The target was a DUF3224 domain-containing protein.

Target sequence: MAAHRPAPAVRETERTTMPAQTTGRISYANWTEQPIGSDATSPRLARACVTNNFSGGIEADRTACEYTIVYTSDKTGTFTGLELLTGRLDGREGSFVLEERGAFDADGTVRCTFEVVPGSATGDLVGLSGSGSFRCEAGSPSFPYTFDYRMD

Starting antibody Fv, with heavy (HC) and light (LC) chains each numbered sequentially: VH: QVHLVQSGAEVKKPGASVKVSCKASGYIGFLDAIHWVRQAPGQRLEWMGWIVLFRDHERYSQKFQDRVTITRDTSASTAYMELSSLRSEDTAVYYCALFFFEDVNNLQAIWGQGTMVTVSS VL: DIVMTQSPDSLAVSLGERATINCKSSQNLIDEYDGLNELAWYQQKPGQPPKLLFYWADTRVSGVPDRFSGSGSGTDFTLTISSLQAEDVAVYYCHQHLTYPLTFGGGTKVEIK

Structure prediction before any mutation:
């Protein structure tokens, strides 16, 4: 088989200023959850800590992630959170912080959107901005994400 | 480490109900579900449904949904499977199972020891 | 329902020889969202619960010996034991987790010849 010749790359400046999209999967571990205030029935608040692993375009192991959760019923709620990622984004090394917000509905689906916190990126990721989402069905040990970003 | 411990063997008559418990010790995540799977003697594994321990979200196999109720007690870290209107073909070992990532890029499956349910007259 | 069909039903293999187990699904198991095959392999010994060997068709669970390998995509999958050991005597099941209800293959019993 003939060796694959790489396609001509977009110039570094053009690639840096153009939107890029990457995808991958998230898995999580070490979930802990504690009530904030009353632990009675809904509505109630909780604080959760979790570590995540990103694979694919984002490569970040054992992230530091916290959520504040509002349970609006036994099955539904909303959350906000912050997540520190250290690793790579499409081969560029560094760290950055995501601000996350989402909800879970009665069928167990979790939907989350997230944005890069301005000024949080380090290393080869300085100048990173972007947003993304993930959707997770209950009972799934890992779930896909999408991330739209650019480098200034 | 996560462990699943199930309630003991049961002998039931046709038409009765059985409720099997599955107690989890150790880590349980927000999205983690306790699955119920049965295996009749010499037969393949058969998925019955699952429930998320942190939230009251469940799913049933259509085959069983008229007879199975899966519930949880979050404070006791325990899931329950109740099968009603028992028939002789419900004689099986009933398992609970949990799937989670251990740290990084390593999916683990933890199974309970199984609960033999015998339905005979 | 996705039907999972395994072959052979039983397999006798001499110690140190290759064992090959096939699994076919009635539908494509590739998740459209990420391109991963939603296929797992389990090992079950008598009187024990199943033990997960592979997920996503070819991803080895930590602690599973290198002599085991998973391969295939779409509807056709293979579990291979390159050099059968005495402790590998078991029934092996494939399992799909793409579509509810989750379903298992009929199993392949592996014995020492």
């Amino acid at each position: 088989m003939a060796a694959h010749r790489p396609a001509p790359a977009v110039r570094e400046t053009e690639r840096t200023t153009m939107p890029a999209q990457t995808t991958g999967r998230i898995s999580y571990a070490n979930w802990t959850e504690q009530p904030i205030g009353s632990d009675a029935t809904s509505p109630r608040l909780a604080r959760a800590c979790v570590t995540n692993n990103f694979s694919g375009g984002i490569e970040a192991d054992r992230t530091a992630c916290e959520y504040t959760i509002v349970y609006t019923s036994d099955k539904t709620g909303t959350f906000t959170g912050l997540e520190l990622l250290t690793g790579r984004l499409d081969g560029r090394e560094g760290s950055f912080v995501l601000e996350e917000r989402g909800a879970f509905d009665a069928d167990g689906t979790v939907r989350c959107t997230f944005e890069v916190v301005p000024g949080s990126a380090t290393g080869d990721l300085v100048g990173l901005s972007g947003s993304g989402s993930f959707r997770c069905e209950a009972g799934s040990p890992s779930f896909p994400y999408t991330f739209d970003y650019r480098m200034d | 480490q996560v462990h699943l411990v199930q309630s003991g063997a049961e002998v039931k008559k046709p038409g009765a109900s059985v409720k099997v418990s599955c107690k989890a010790s150790g880590y349980i995540g927000f999205l983690d579900a306790i699955h119920w799977v049965r295996q009749a003697p010499g037969q393949r594994l058969e998925w019955m449904g699952w429930i998320v321990l942190f939230r009251d979200h469940e799913r049933y196999s259509q085959k069983f949904q008229d007879r199975v109720t899966i519930t949880r007690d979050t404070s006791a870290s325990t899931a329950y499977m109740e099968l009603s209107s028992l028939r002789s073909e419900d004689t099986a070992v009933y398992y609970c199972a949990l799937f989670f990532f251990e740290d990084v890029n390593n999916l683990q499956a933890i199974w309970g020891q199984g609960t033999m349910v015998t339905v005979s007259s | 329902d996705i039907v999972m069909t395994q072959s052979p039903d039983s397999l006798a293999v001499s110690l140190g020889e290759r064992a090959t187990i096939n699994c076919k699904s009635s539908q494509n198991l590739i998740d459209e969202y990420d391109g991963l095959n939603e296929l797992a392999w389990y090992q079950q010994k008598p009187g024990q619960p199943p033990k997960l060997l592979f997920y996503w068709a070819d991803t080895r669970v930590s602690g599973v010996p290198d002599r085991f390998s998973g391969s295939g995509s779409g509807t056709d999958f293979t579990l291979t034991i390159s050099s059968l050991q005495a402790e590998d005597v078991a029934v092996y099941y494939c399992h799909q987790h793409l579509t509810y209800p989750l379903t298992f293959g009929g199993g392949t019993k592996v014995e020492i010849k």

All structures and outcomes described here were computed, and none was measured.

## Trial 1: HC F30S

HC F30S was strongly disfavored by the calculation. In CDR-H1, the phenylalanine had rested against target W31, Y71 and F104. The variant could not be placed reliably, but a small, polar serine was probably a poor partner for this aromatic patch.

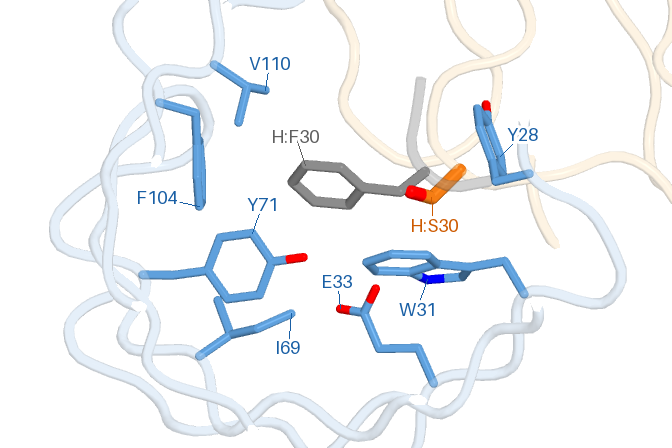
HC F30S near target W31, Y71 and F104, with the old side chain in gray, the new in orange and target residues in blue. In every panel, a dashed line is a polar contact in that particular model; some don't hold up in repeat predictions, and the text doesn't count them.

## Trial 2: LC D34Q

With LC D34Q, computed binding went down. This CDR-L1 aspartate had formed a salt bridge with target R25. Glutamine can hydrogen-bond but has no charge, a plausible cause of the decline, although no dependable structure was available to check it.

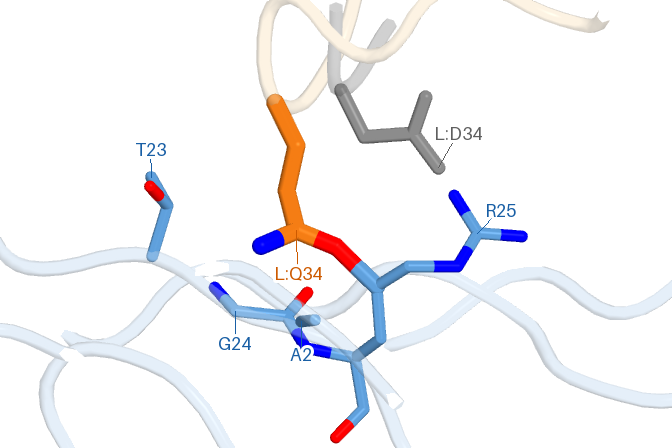
LC D34Q beside target T23, G24 and R25.

## Trial 3: HC G29N/HC D56G/LC D31N

HC G29N/HC D56G/LC D31N was predicted to be neutral and was not kept. In CDR-H1, HC N29 added hydrogen bonds to the backbone of target N30 and W31. In CDR-H2, HC G56 kept a backbone hydrogen bond to target K75 but lost the packing, while LC residue 31 only grazed target R25 before and after. HC F30 also lost contact with target Y71 and F104, so gains and losses may have cancelled.

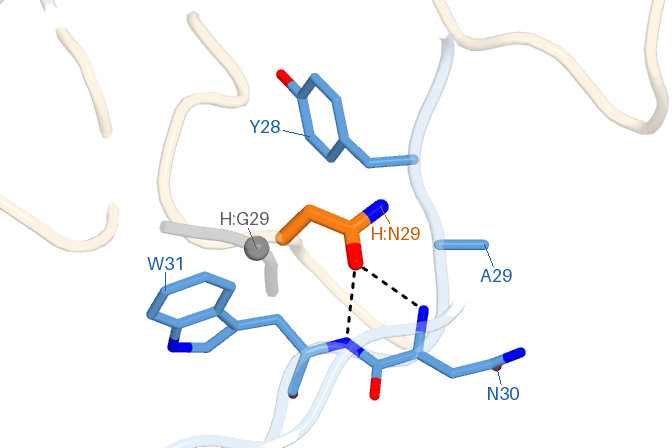
HC G29N alongside target Y28, A29, N30 and W31.

## Trial 4: HC L31I/HC E58Y/LC Y33F

The HC L31I/HC E58Y/LC Y33F variant was expected to be a weaker binder. HC L31 had nestled among target Y28, V110, C136 and F143, HC E58 had paired with target K75, and LC Y33 had lain against target P144. The edits moved a side-chain branch, removed a charge and deleted a hydroxyl, respectively. No reliable pose emerged, and their effects could not be separated.

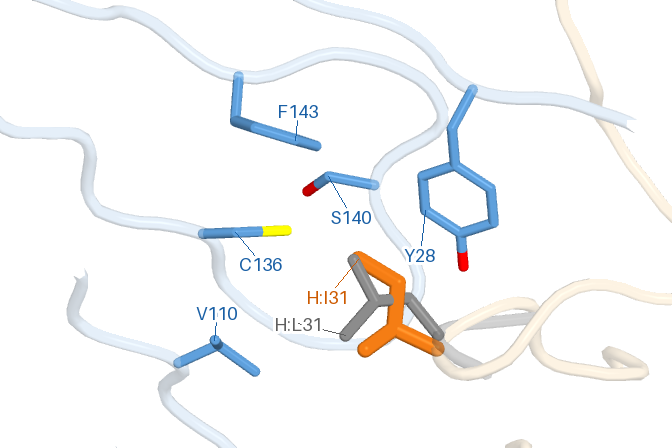
HC L31I among target Y28, V110, C136 and F143.

## Trial 5: HC G29R

HC G29R was predicted to be deleterious. The CDR-H1 glycine had only brushed target Y28 and W31, so lost contacts offered little explanation. A long, charged side chain may have been hard to accommodate there, but its placement was uncertain.

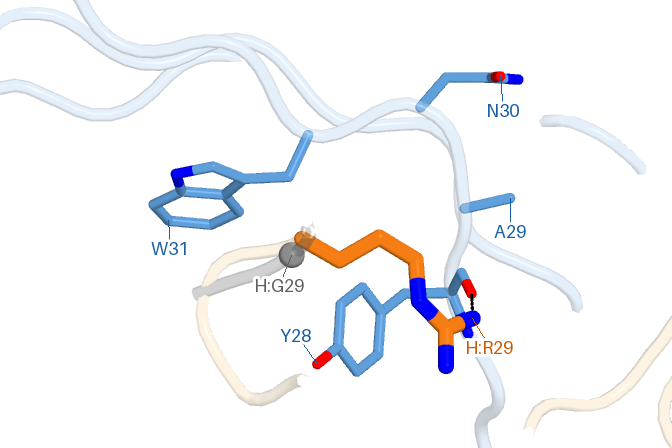
HC G29R next to target Y28, A29, N30 and W31.

## Trial 6: HC V104K

HC V104K left computed binding essentially unchanged. The CDR-H3 valine had touched target N53, D61 and R62; lysine retained the first contact and formed a salt bridge with target D61. The cost of desolvating a positive charge near target R62 may have offset that bridge. The starting sequence remained the best design so far.

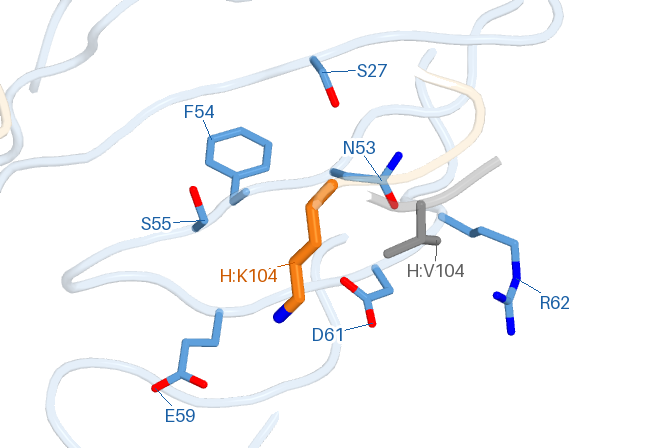
HC V104K near target N53, D61 and R62.

## Trial 7: HC R55Y

HC R55Y was favored by the calculation and carried forward. The CDR-H2 arginine had leaned on target F104 without forming a salt bridge. Tyrosine instead lay against target K75, A106, D107 and G108, where a flat, neutral ring plausibly suited the surface better than a second positive charge.

The antibody also shifted, bringing HC L31 and V52 against target A138, and HC A33 against target G139. HC F30 gave up target Y71 and F104, suggesting that those contacts were dispensable.

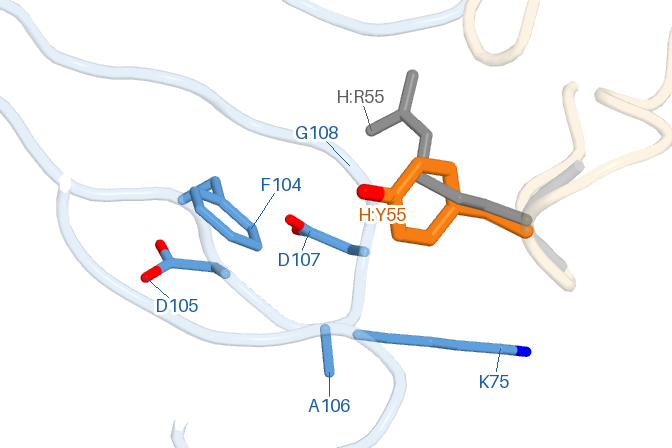
HC R55Y near target K75 and F104 through G108, with the old binder laid onto the new pose.

## Trial 8: HC L31I

Computed binding fell sharply with HC L31I alone. The leucine had contacted target A138, while its backbone hydrogen-bonded to target Y28 and G139. Isoleucine is similarly hydrophobic but branches closer to the backbone, which may have disturbed those bonds. The variant gave no trustworthy pose to confirm this.

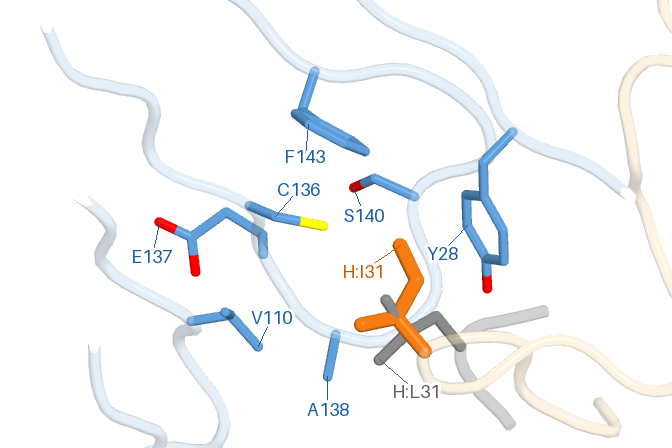
HC L31I with target Y28, V110, C136, A138 and F143.

## Trial 9: LC Y33I

The calculation disfavored LC Y33I. The CDR-L1 tyrosine had packed against target T23, G24 and P144, with backbone hydrogen bonds to the first two. Isoleucine touched target G24, R25 and P144 but made neither bond. The aromatic ring may therefore have helped hold the loop against this target strand.

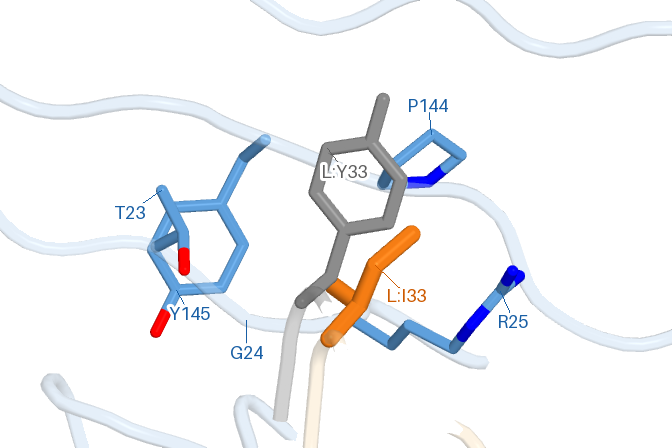
LC Y33I beside target T23, G24, R25 and P144.

## Trial 10: HC V104D

With HC V104D, computed binding went up, and the edit joined HC R55Y in the best design so far. Valine had packed against target D61 and R62, whereas aspartate made only glancing contact with them and with target N53.

The gains appeared in its CDR-H3 neighbors. The HC E102 backbone hydrogen-bonded to target N53, and HC D103 gained hydrogen bonds to target N30 and, backbone to backbone, target R62. Aspartate may thus have helped indirectly, by settling the loop on this polar surface.

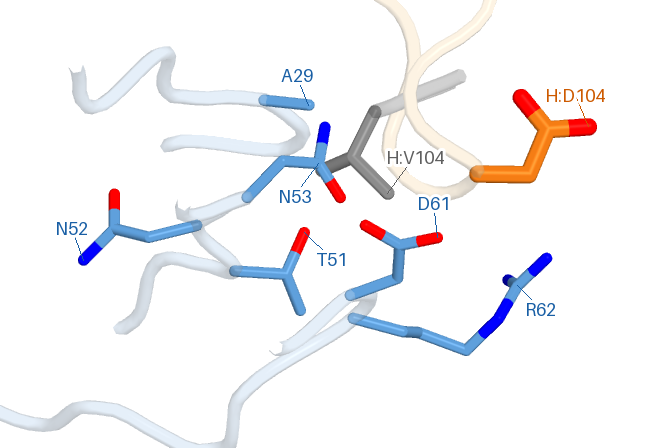
HC V104D near target N53, D61 and R62.

## Trial 11: HC G29E/HC D103E/LC Y33I

HC G29E/HC D103E/LC Y33I was predicted to be deleterious. HC E29 gained hydrogen bonds to the backbone of target N30 and W31. HC E103 kept the salt bridge to target R62 but lost the backbone pairing, and LC I33 again lacked the bonds to target T23 and G24. As the pose shifted, HC L31 also lost its bond to target G139. These losses probably outweighed the gains, though no single edit could be blamed.

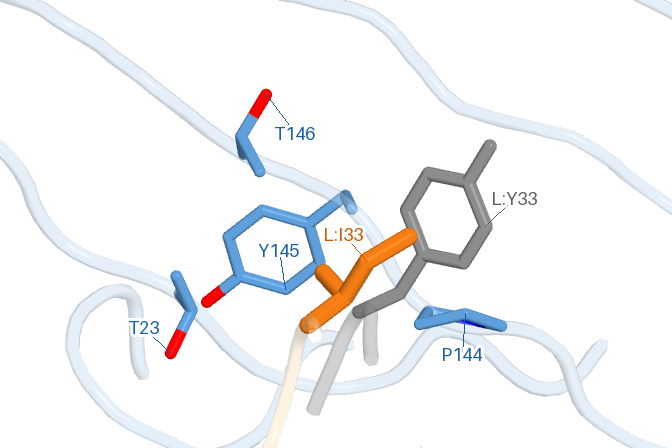
LC Y33I near target T23, P144 and Y145, with the old binder laid onto the new pose.

## Trial 12: LC D31E

LC D31E was expected to give a much weaker binder. In the best design so far, this CDR-L1 aspartate had come to form a salt bridge with target R25. Glutamate found no consistent partner, and the antibody moved, separating HC L31 from target G108 and A138. Because the charge was conserved, the extra methylene presumably spoiled the geometry.

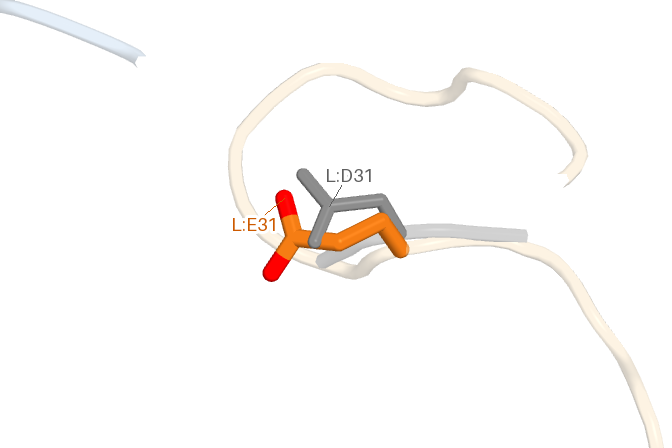
LC D31E, with the old binder laid onto the new pose and no target residue close enough to draw.

## Trial 13: HC F30I/HC H57N/HC D103T

HC F30I/HC H57N/HC D103T was predicted to be beneficial, and all three edits were kept. HC I30 preserved hydrophobic contact with target W31 and added a backbone hydrogen bond to target Y28. HC N57 exchanged histidine's contact with target A138 for packing and a hydrogen bond at the backbone of target D107. HC T103 still hydrogen-bonded to target R62, but gave up the salt bridge, the backbone pairing and the bond to target N30.

Nearby, HC D56 gained a salt bridge with target K75 and a backbone bond with target A106. A better-seated CDR-H2 may have contributed, but the credit belonged to the combination.

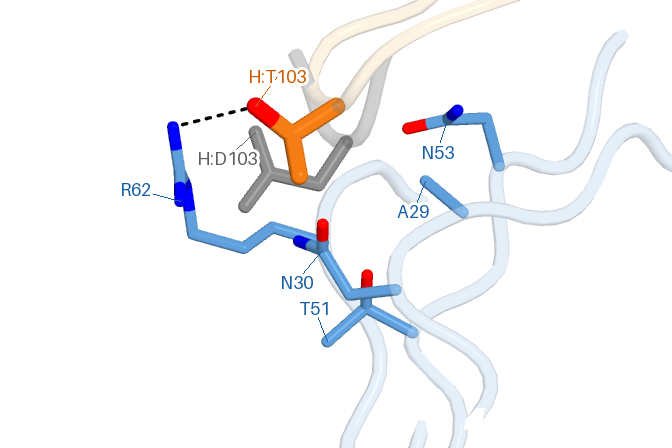
HC D103T near target N30, N53 and R62.

## Trial 14: HC Y55R

The reversion HC Y55R was strongly disfavored by the calculation. Tyrosine had covered target K75 and A106 through G108, whereas arginine merely skimmed target K75 and V110. HC L31 lost packing with target G108 and A138, and HC D56 lost its bond to target A106, suggesting that the ring supported contacts in both CDR-H1 and CDR-H2.

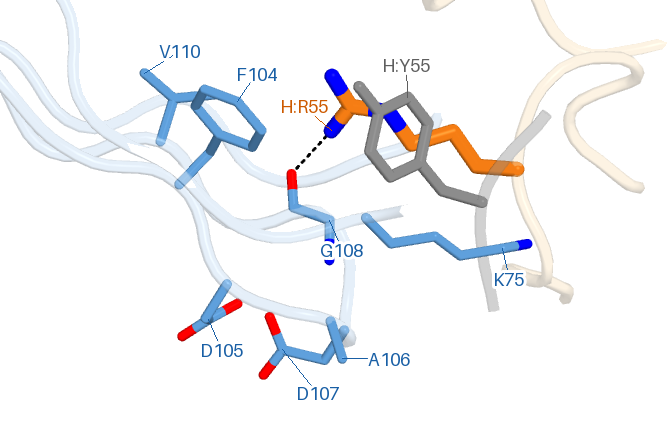
HC Y55R near target K75, A106, D107, G108 and V110.

## The final design and the target's preferences

The best design overall carried HC F30I/R55Y/H57N/D103T/V104D with an unchanged LC. It was expected to be a much stronger binder than the start, and its interface was modelled with confidence.

Final sequence: VH: QVHLVQSGAEVKKPGASVKVSCKASGYIGILDAIHWVRQAPGQRLEWMGWIVLFYDNERYSQKFQDRVTITRDTSASTAYMELSSLRSEDTAVYYCALFFFETDNNLQAIWGQGTMVTVSS VL: DIVMTQSPDSLAVSLGERATINCKSSQNLIDEYDGLNELAWYQQKPGQPPKLLFYWADTRVSGVPDRFSGSGSGTDFTLTISSLQAEDVAVYYCHQHLTYPLTFGGGTKVEIK

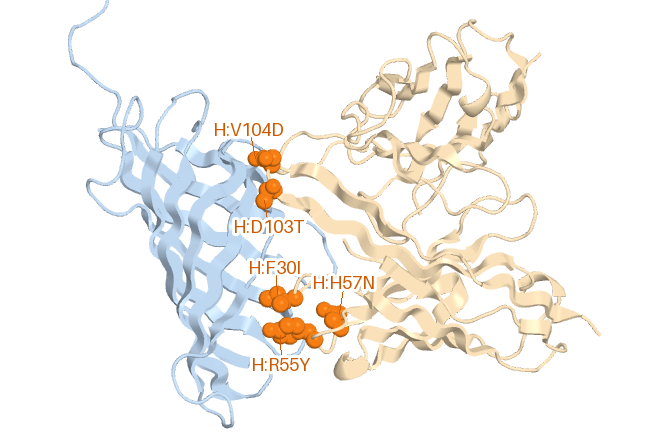
The final complex, with the target in pale blue, the binder in pale orange and side chains that differ from the start as orange spheres.

In CDR-H1, the predictions favored a hydrophobic side chain at HC 30 against target W31, and leucine at HC 31, its backbone bonded to target Y28 and G139. In CDR-H2, they favored tyrosine at HC 55 against target K75 and A106 through G108, accompanied in the final model by polar contacts from HC D56 and N57. In CDR-H3, they favored aspartate at HC 104, which ultimately paired with target R62 despite lying near target D61; a charge at HC 103 was not essential in that setting. In CDR-L1, they favored aspartates at LC 31 and 34 around target R25, and tyrosine at LC 33 against target G24 and P144.

The predictions argued against serine at HC 30, arginine at HC 29 or 55, isoleucine at LC 33 and glutamine at LC 34. Even the conservative edits HC L31I and LC D31E were strongly disfavored, suggesting that these positions needed a particular shape as well as suitable hydrophobicity or charge.